Side-chain swaps in a nanobody directed at a bacterial SLH domain-containing protein

The target is a bacterial SLH domain-containing protein.

Target sequence: MNEERDRFLTEYMGWCWHDYDPDKPLNTYSLEAYVCKKCKGFILGNNDFSVEEDFGKLFVWAEEQDYLTELVRGFEGKDFTDSAQGSLYRNEFADALYEFLKSRNT

Starting nanobody, numbered sequentially along the chain: EVQLVESGGGLVQPGGSLRLSCAASGRTFNIQIMPWYRQAPGKGRELVAGISNYGRTKRADSVKGRFTISRDNAKNTLYLQMNSLRPEDTAVYYCVALQIDESVEEPSYDSVIEYWGQGTLVTVSS

All structures and binding changes described here are computed, and none is confirmed by measurement.

The first step makes two swaps in the binder's CDR2 loop, Asn53Phe and Arg56Thr. Asn53 only grazes target Phe42, while Arg56 hydrogen-bonds to the backbone of target Leu44 and Asn46 and forms a salt bridge with target Asp54. For this variant, predicted binding persists about unchanged. Phe53 finds no lasting partner and Thr56 makes only glancing contacts, but binder Thr57 now meets target Glu53, which may compensate. The starting design remains the parent sequence, which is replaced only when a variant outranks it.

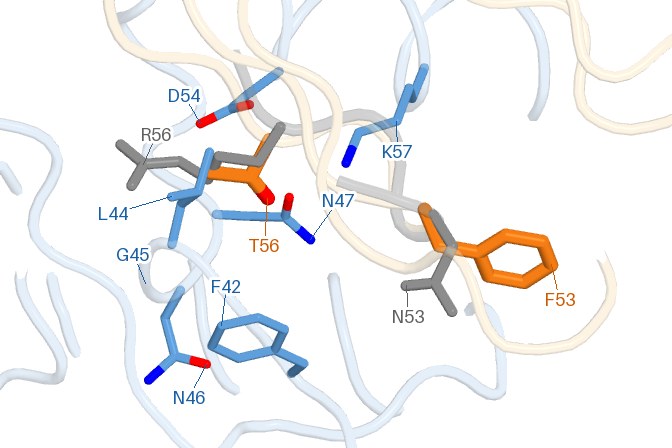
Arg56Thr and Asn53Phe near target Phe42, Leu44 and Asp54, with old side chains gray, new ones orange and target residues blue. Only one of the repeated predictions is pictured each time, with dashes for its possible hydrogen bonds; the text goes by what most predictions agree on, which may be fewer bonds.

The next step is Tyr109Glu in CDR3, where the tyrosine lies against target Leu26 and Asn27. After this swap, the predicted affinity is higher. Glu109 keeps both contacts and adds a hydrogen bond to the backbone of Asn27, a plausible source of the gain, since carboxylates pair well with exposed backbone amides. The swap enters the parent sequence.

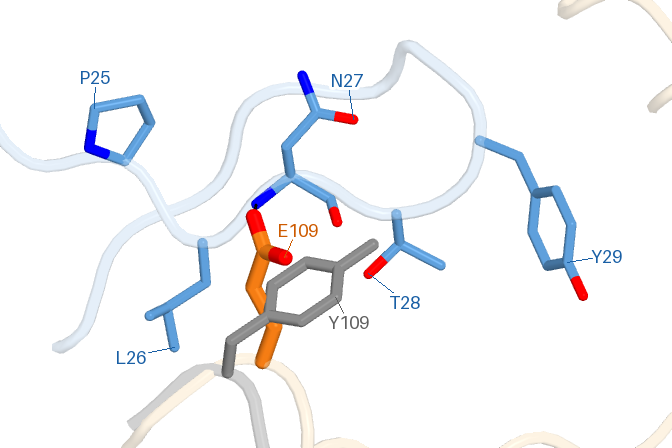
Tyr109Glu beside target Leu26 and Asn27.

Arg56Leu and Thr57Leu replace the binder residues touching target Asp54 and Glu53, respectively. Given these swaps, modelled binding drops sharply. No reliable bound arrangement emerges, though two hydrophobic side chains would seem ill suited to this acidic patch.

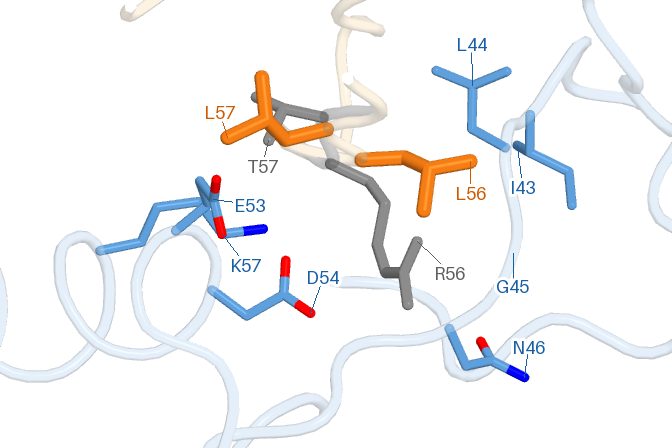
Arg56Leu and Thr57Leu, laid onto the parent's pose, near target Leu44, Glu53 and Asp54.

Arg56His alters the same salt-bridging residue, together with Gln99Val at a CDR3 position that just brushes target Phe42. Relative to the parent sequence, the pair is predicted to be detrimental. His56 keeps the hydrogen bond to target Asn46 but loses the salt bridge, and binder Ile100 leaves target Val35. Either loss may matter, although the Thr56 variant manages without the bridge.

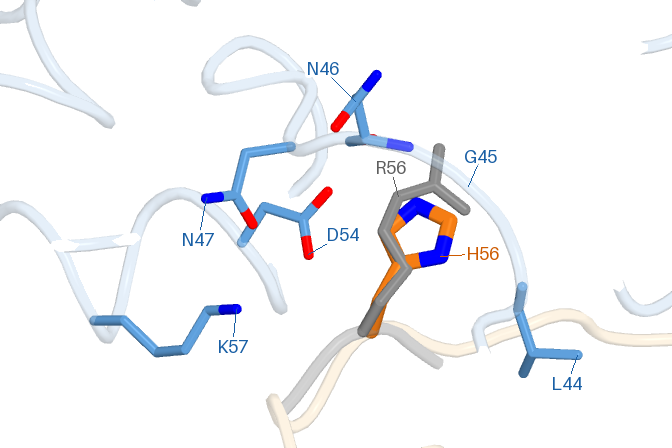
Arg56His near target Leu44, Asn46 and Asp54.

Arg59Tyr replaces the salt-bridge partner of target Glu53, and Glu109Tyr the residue hydrogen-bonded to target Asn27. For this variant, computed binding deteriorates greatly, and the binder cannot be placed with confidence. Undoing Tyr109Glu probably explains part of the decline, and removing the charge at position 59 may add to it.

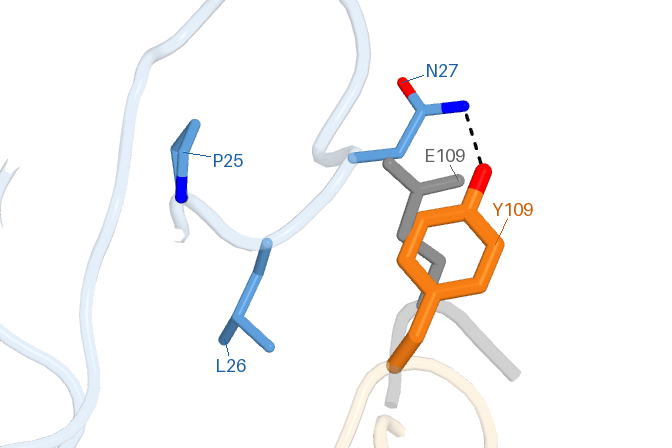
Glu109Tyr beside target Pro25, Leu26 and Asn27.

Leu98Val shortens a CDR3 side chain resting on target Thr28 and Phe42, while Glu109Gln removes the charge beside target Leu26 and Asn27. After these swaps, the expected affinity is lower. Val98 keeps both partners, and Gln109 still bonds to Asn27 but loses Leu26. Contacts with target Val35, Glu53 and Lys57 also lapse, suggesting a looser fit that cannot be assigned to either swap.

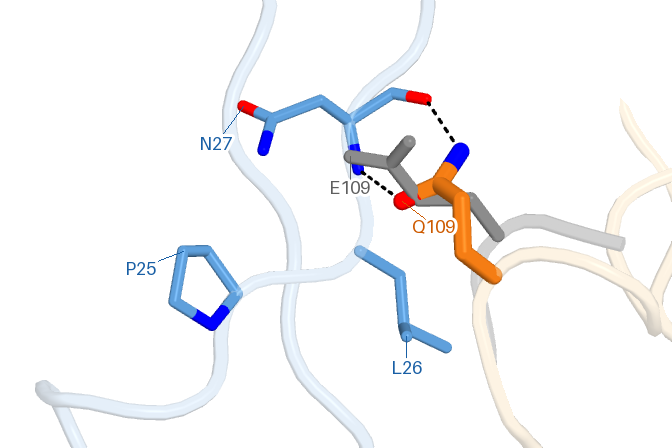
Glu109Gln beside target Pro25, Leu26 and Asn27.

Ile33Thr changes a CDR1 residue seated on target Phe42, Ile43 and Leu44. Given this single swap, predicted binding drops. The new contacts are uncertain, but a smaller, polar threonine presumably covers this hydrophobic stretch less well.

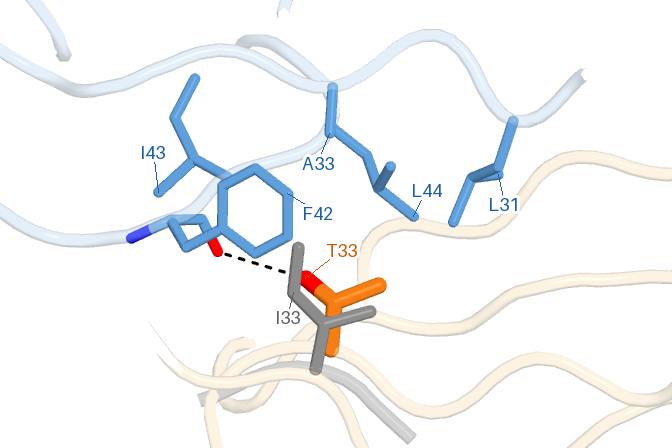
Ile33Thr against target Phe42, Ile43 and Leu44.

Tyr54Val removes a CDR2 ring that leans on target His18 and Ile43, at a residue whose backbone hydrogen-bonds to target Lys57. The swap is predicted to be detrimental to binding. Val54 retains only a faint contact with Lys57, perhaps because it has neither the reach nor a polar group to engage His18.

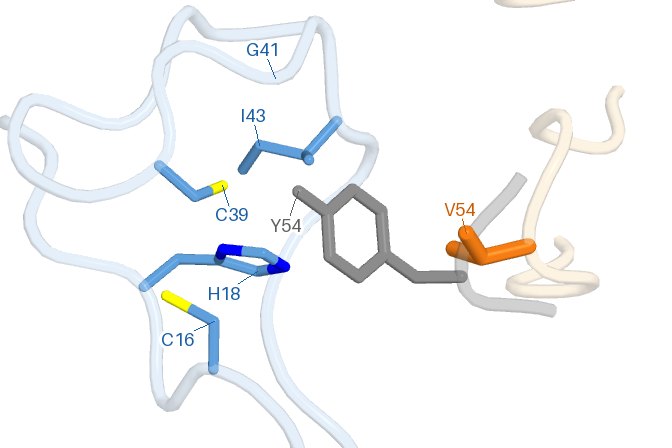
Tyr54Val near target His18, Cys39 and Ile43.

Ser52Val and Thr57Tyr enlarge two CDR2 residues that touch target Leu44 and Glu53, respectively. For this variant, modelled binding deteriorates severely. The complex is too uncertain to interpret, although crowding at either position is a possible cause.

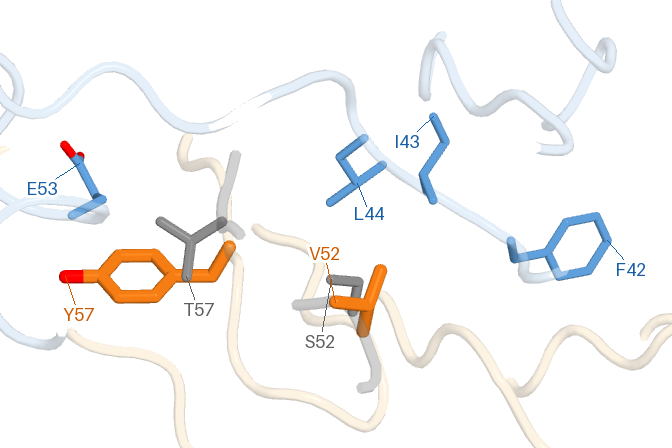
Ser52Val and Thr57Tyr near target Leu44 and Glu53.

Ile33Phe and Lys58Met alter two binder residues that share target Leu44, with Ile33 also covering Phe42 and Ile43. After these swaps, the computed affinity is much lower, and no dependable structure results. Taken with Ile33Thr, this hints that position 33 needs the shape of isoleucine as well as its hydrophobicity, but Met58 may share the blame.

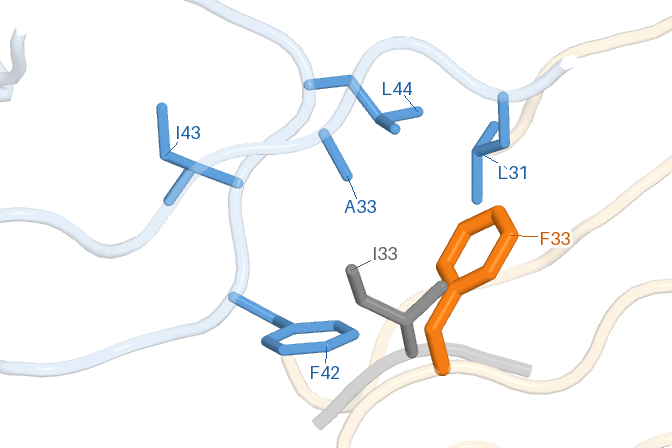
Ile33Phe against target Phe42, Ile43 and Leu44.

Arg56Glu reverses the charge facing target Asp54, and Lys58Ser shortens a side chain lying on target Leu44. Given both, predicted binding drops steeply. The binder's placement is unresolved, but repulsion between Glu56 and the target's aspartate is a reasonable inference.

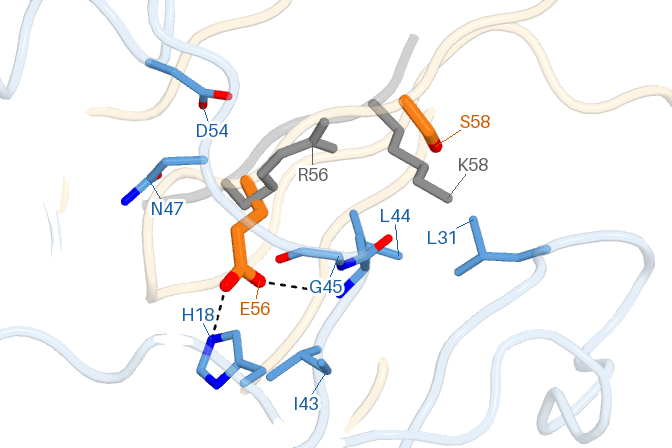
Arg56Glu and Lys58Ser near target Leu44 and Asp54.

Arg56Lys offers target Asp54 a different basic partner, while Val112Ser changes a CDR3 residue touching target Leu26 and Phe42. The pair is predicted to be beneficial, and both swaps join the parent sequence. Lys56 preserves the salt bridge and the hydrogen bond to target Asn46, and Ser112 keeps only Phe42. Elsewhere a few contacts disappear, but target Lys40 gains a salt bridge from binder Glu106 and a contact from Pro107, and binder Lys58 bonds to the backbone of target Glu32. The benefit may lie in this wider adjustment.

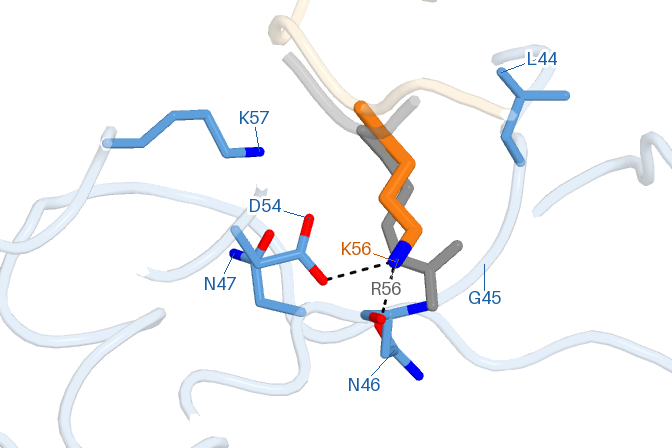
Arg56Lys near target Leu44, Asn46 and Asp54.

The following step combines Tyr54Asp and Lys58Ile. In the current parent, Tyr54 holds target Lys57 through its backbone, and Lys58 touches target Glu32 and Leu44. For this variant, binding is expected to improve, and both swaps are carried forward. Binder Asp54 keeps the backbone bond and adds a hydrogen bond to target His18, while Ile58 gives up Glu32 but stays on Leu44. The bond to histidine may be responsible, though neither swap is tested alone.

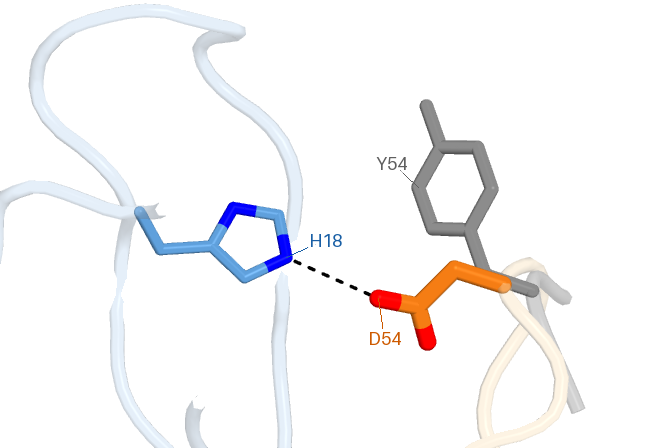
Tyr54Asp beside target His18.

Lys56Trp puts a large ring in place of the lysine paired with target Asp54, and Ser108Val changes a CDR3 residue that skims target Leu26, Val35 and Phe42. After these swaps, the modelled affinity is far lower. No trustworthy complex is obtained, but tryptophan may be too bulky and nonpolar for this site.

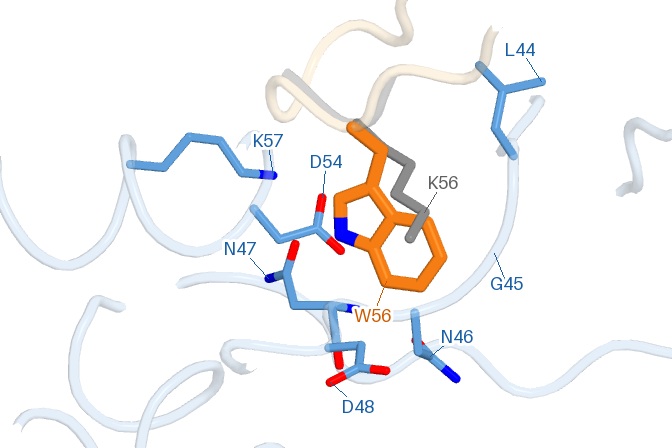
Lys56Trp, laid onto the parent's pose, near target Asn46 and Asp54.

Leu98Gly deletes a side chain touching target Thr28, and Pro107Lys replaces the proline against target Lys40. Given these swaps, computed binding drops heavily, leaving the bound geometry unclear. Both could make CDR3 more flexible, and the new lysine may also be repelled by Lys40.

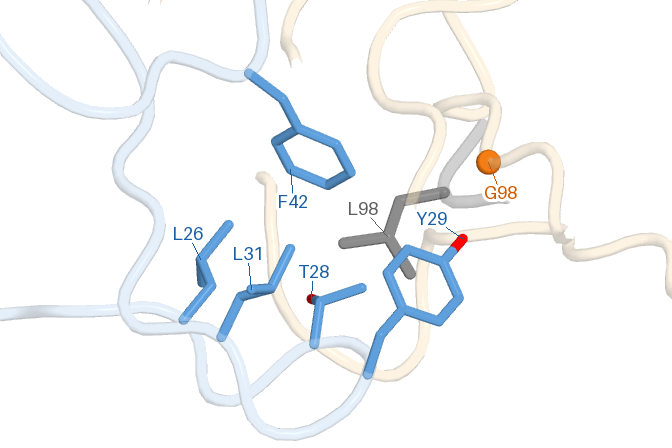
Leu98Gly near target Thr28 and Phe42.

Glu106Lys reverses the charge of the binder residue salt-bridged to target Lys40. Relative to the parent sequence, it is predicted to be roughly neutral, so Glu106 stays. Lys106 makes no persistent contact. The bridge apparently contributes little, as is common for ion pairs exposed to water.

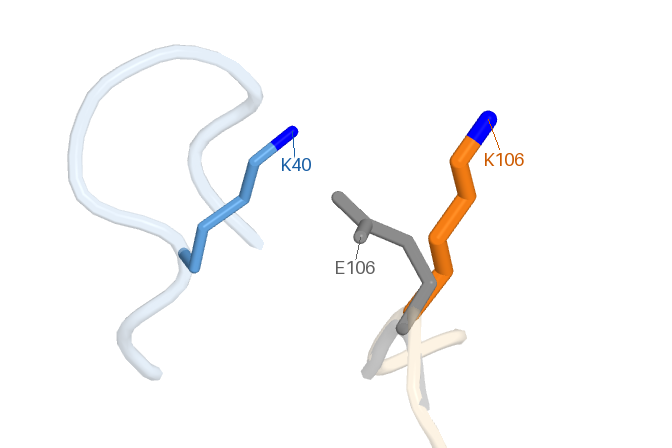
Glu106Lys beside target Lys40.

Ser52Lys lengthens a residue against target Leu44, and Asp54Pro replaces the binder residue bonded to target His18 and Lys57. For this variant, predicted binding deteriorates drastically. The contacts cannot be read reliably, but lysine may not fit, and proline removes the carboxylate while constraining the CDR2 backbone.

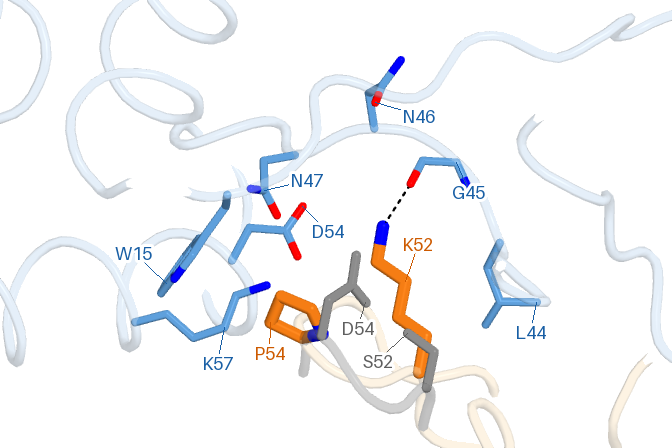
Ser52Lys and Asp54Pro near target Trp15, Leu44 and Lys57.

Ile58Thr changes a residue resting on target Leu44, and Ser108Thr one in light contact with target Leu26, Val35 and Phe42. After these swaps, the predicted affinity is higher, and both are kept. The threonines touch the same residues as their predecessors, so the contacts do not explain the gain.

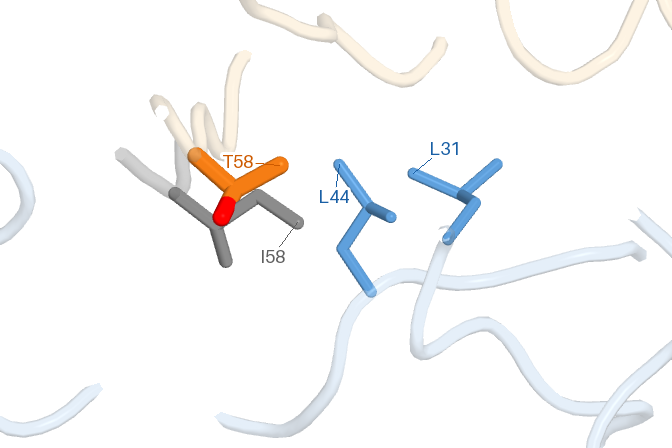
Ile58Thr near target Leu31 and Leu44.

This variant is the best of the series. It differs from the start by Tyr54Asp, Arg56Lys, Lys58Thr, Ser108Thr, Tyr109Glu and Val112Ser, and is predicted to bind far better, with moderate confidence in the modelled interface.

Final sequence: EVQLVESGGGLVQPGGSLRLSCAASGRTFNIQIMPWYRQAPGKGRELVAGISNDGKTTRADSVKGRFTISRDNAKNTLYLQMNSLRPEDTAVYYCVALQIDESVEEPTEDSSIEYWGQGTLVTVSS

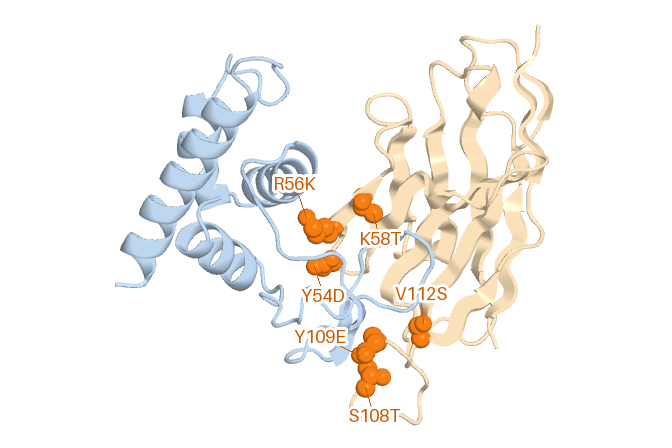
The final complex, with the target pale blue, the binder pale orange and side chains that differ from the start as orange spheres.

The predictions favor a binder that covers target Phe42, Ile43 and Leu44 closely and surrounds them with polar contacts. Binder Gln32, Ile33, Ser52, Thr58, Ile100 and Ser112 supply that cover, while framework Tyr37 and Leu47 meet the target loop from Tyr29 to Leu31. Isoleucine is preferred at position 33 and glutamate at 109, beside target Asn27, both supported by single swaps. Evidence mostly from paired swaps points to a small residue at 52, a hydrogen-bonding partner for target His18 at 54, lysine or arginine at 56 facing target Asp54, and arginine at 59 facing target Glu53.

The predictions disfavor acidic or large hydrophobic residues at binder position 56, valine or proline at 54, added bulk at 52 and 57, and a shortened side chain at 98, although most of these appear only alongside a second swap. The charge at position 106 seems to matter little.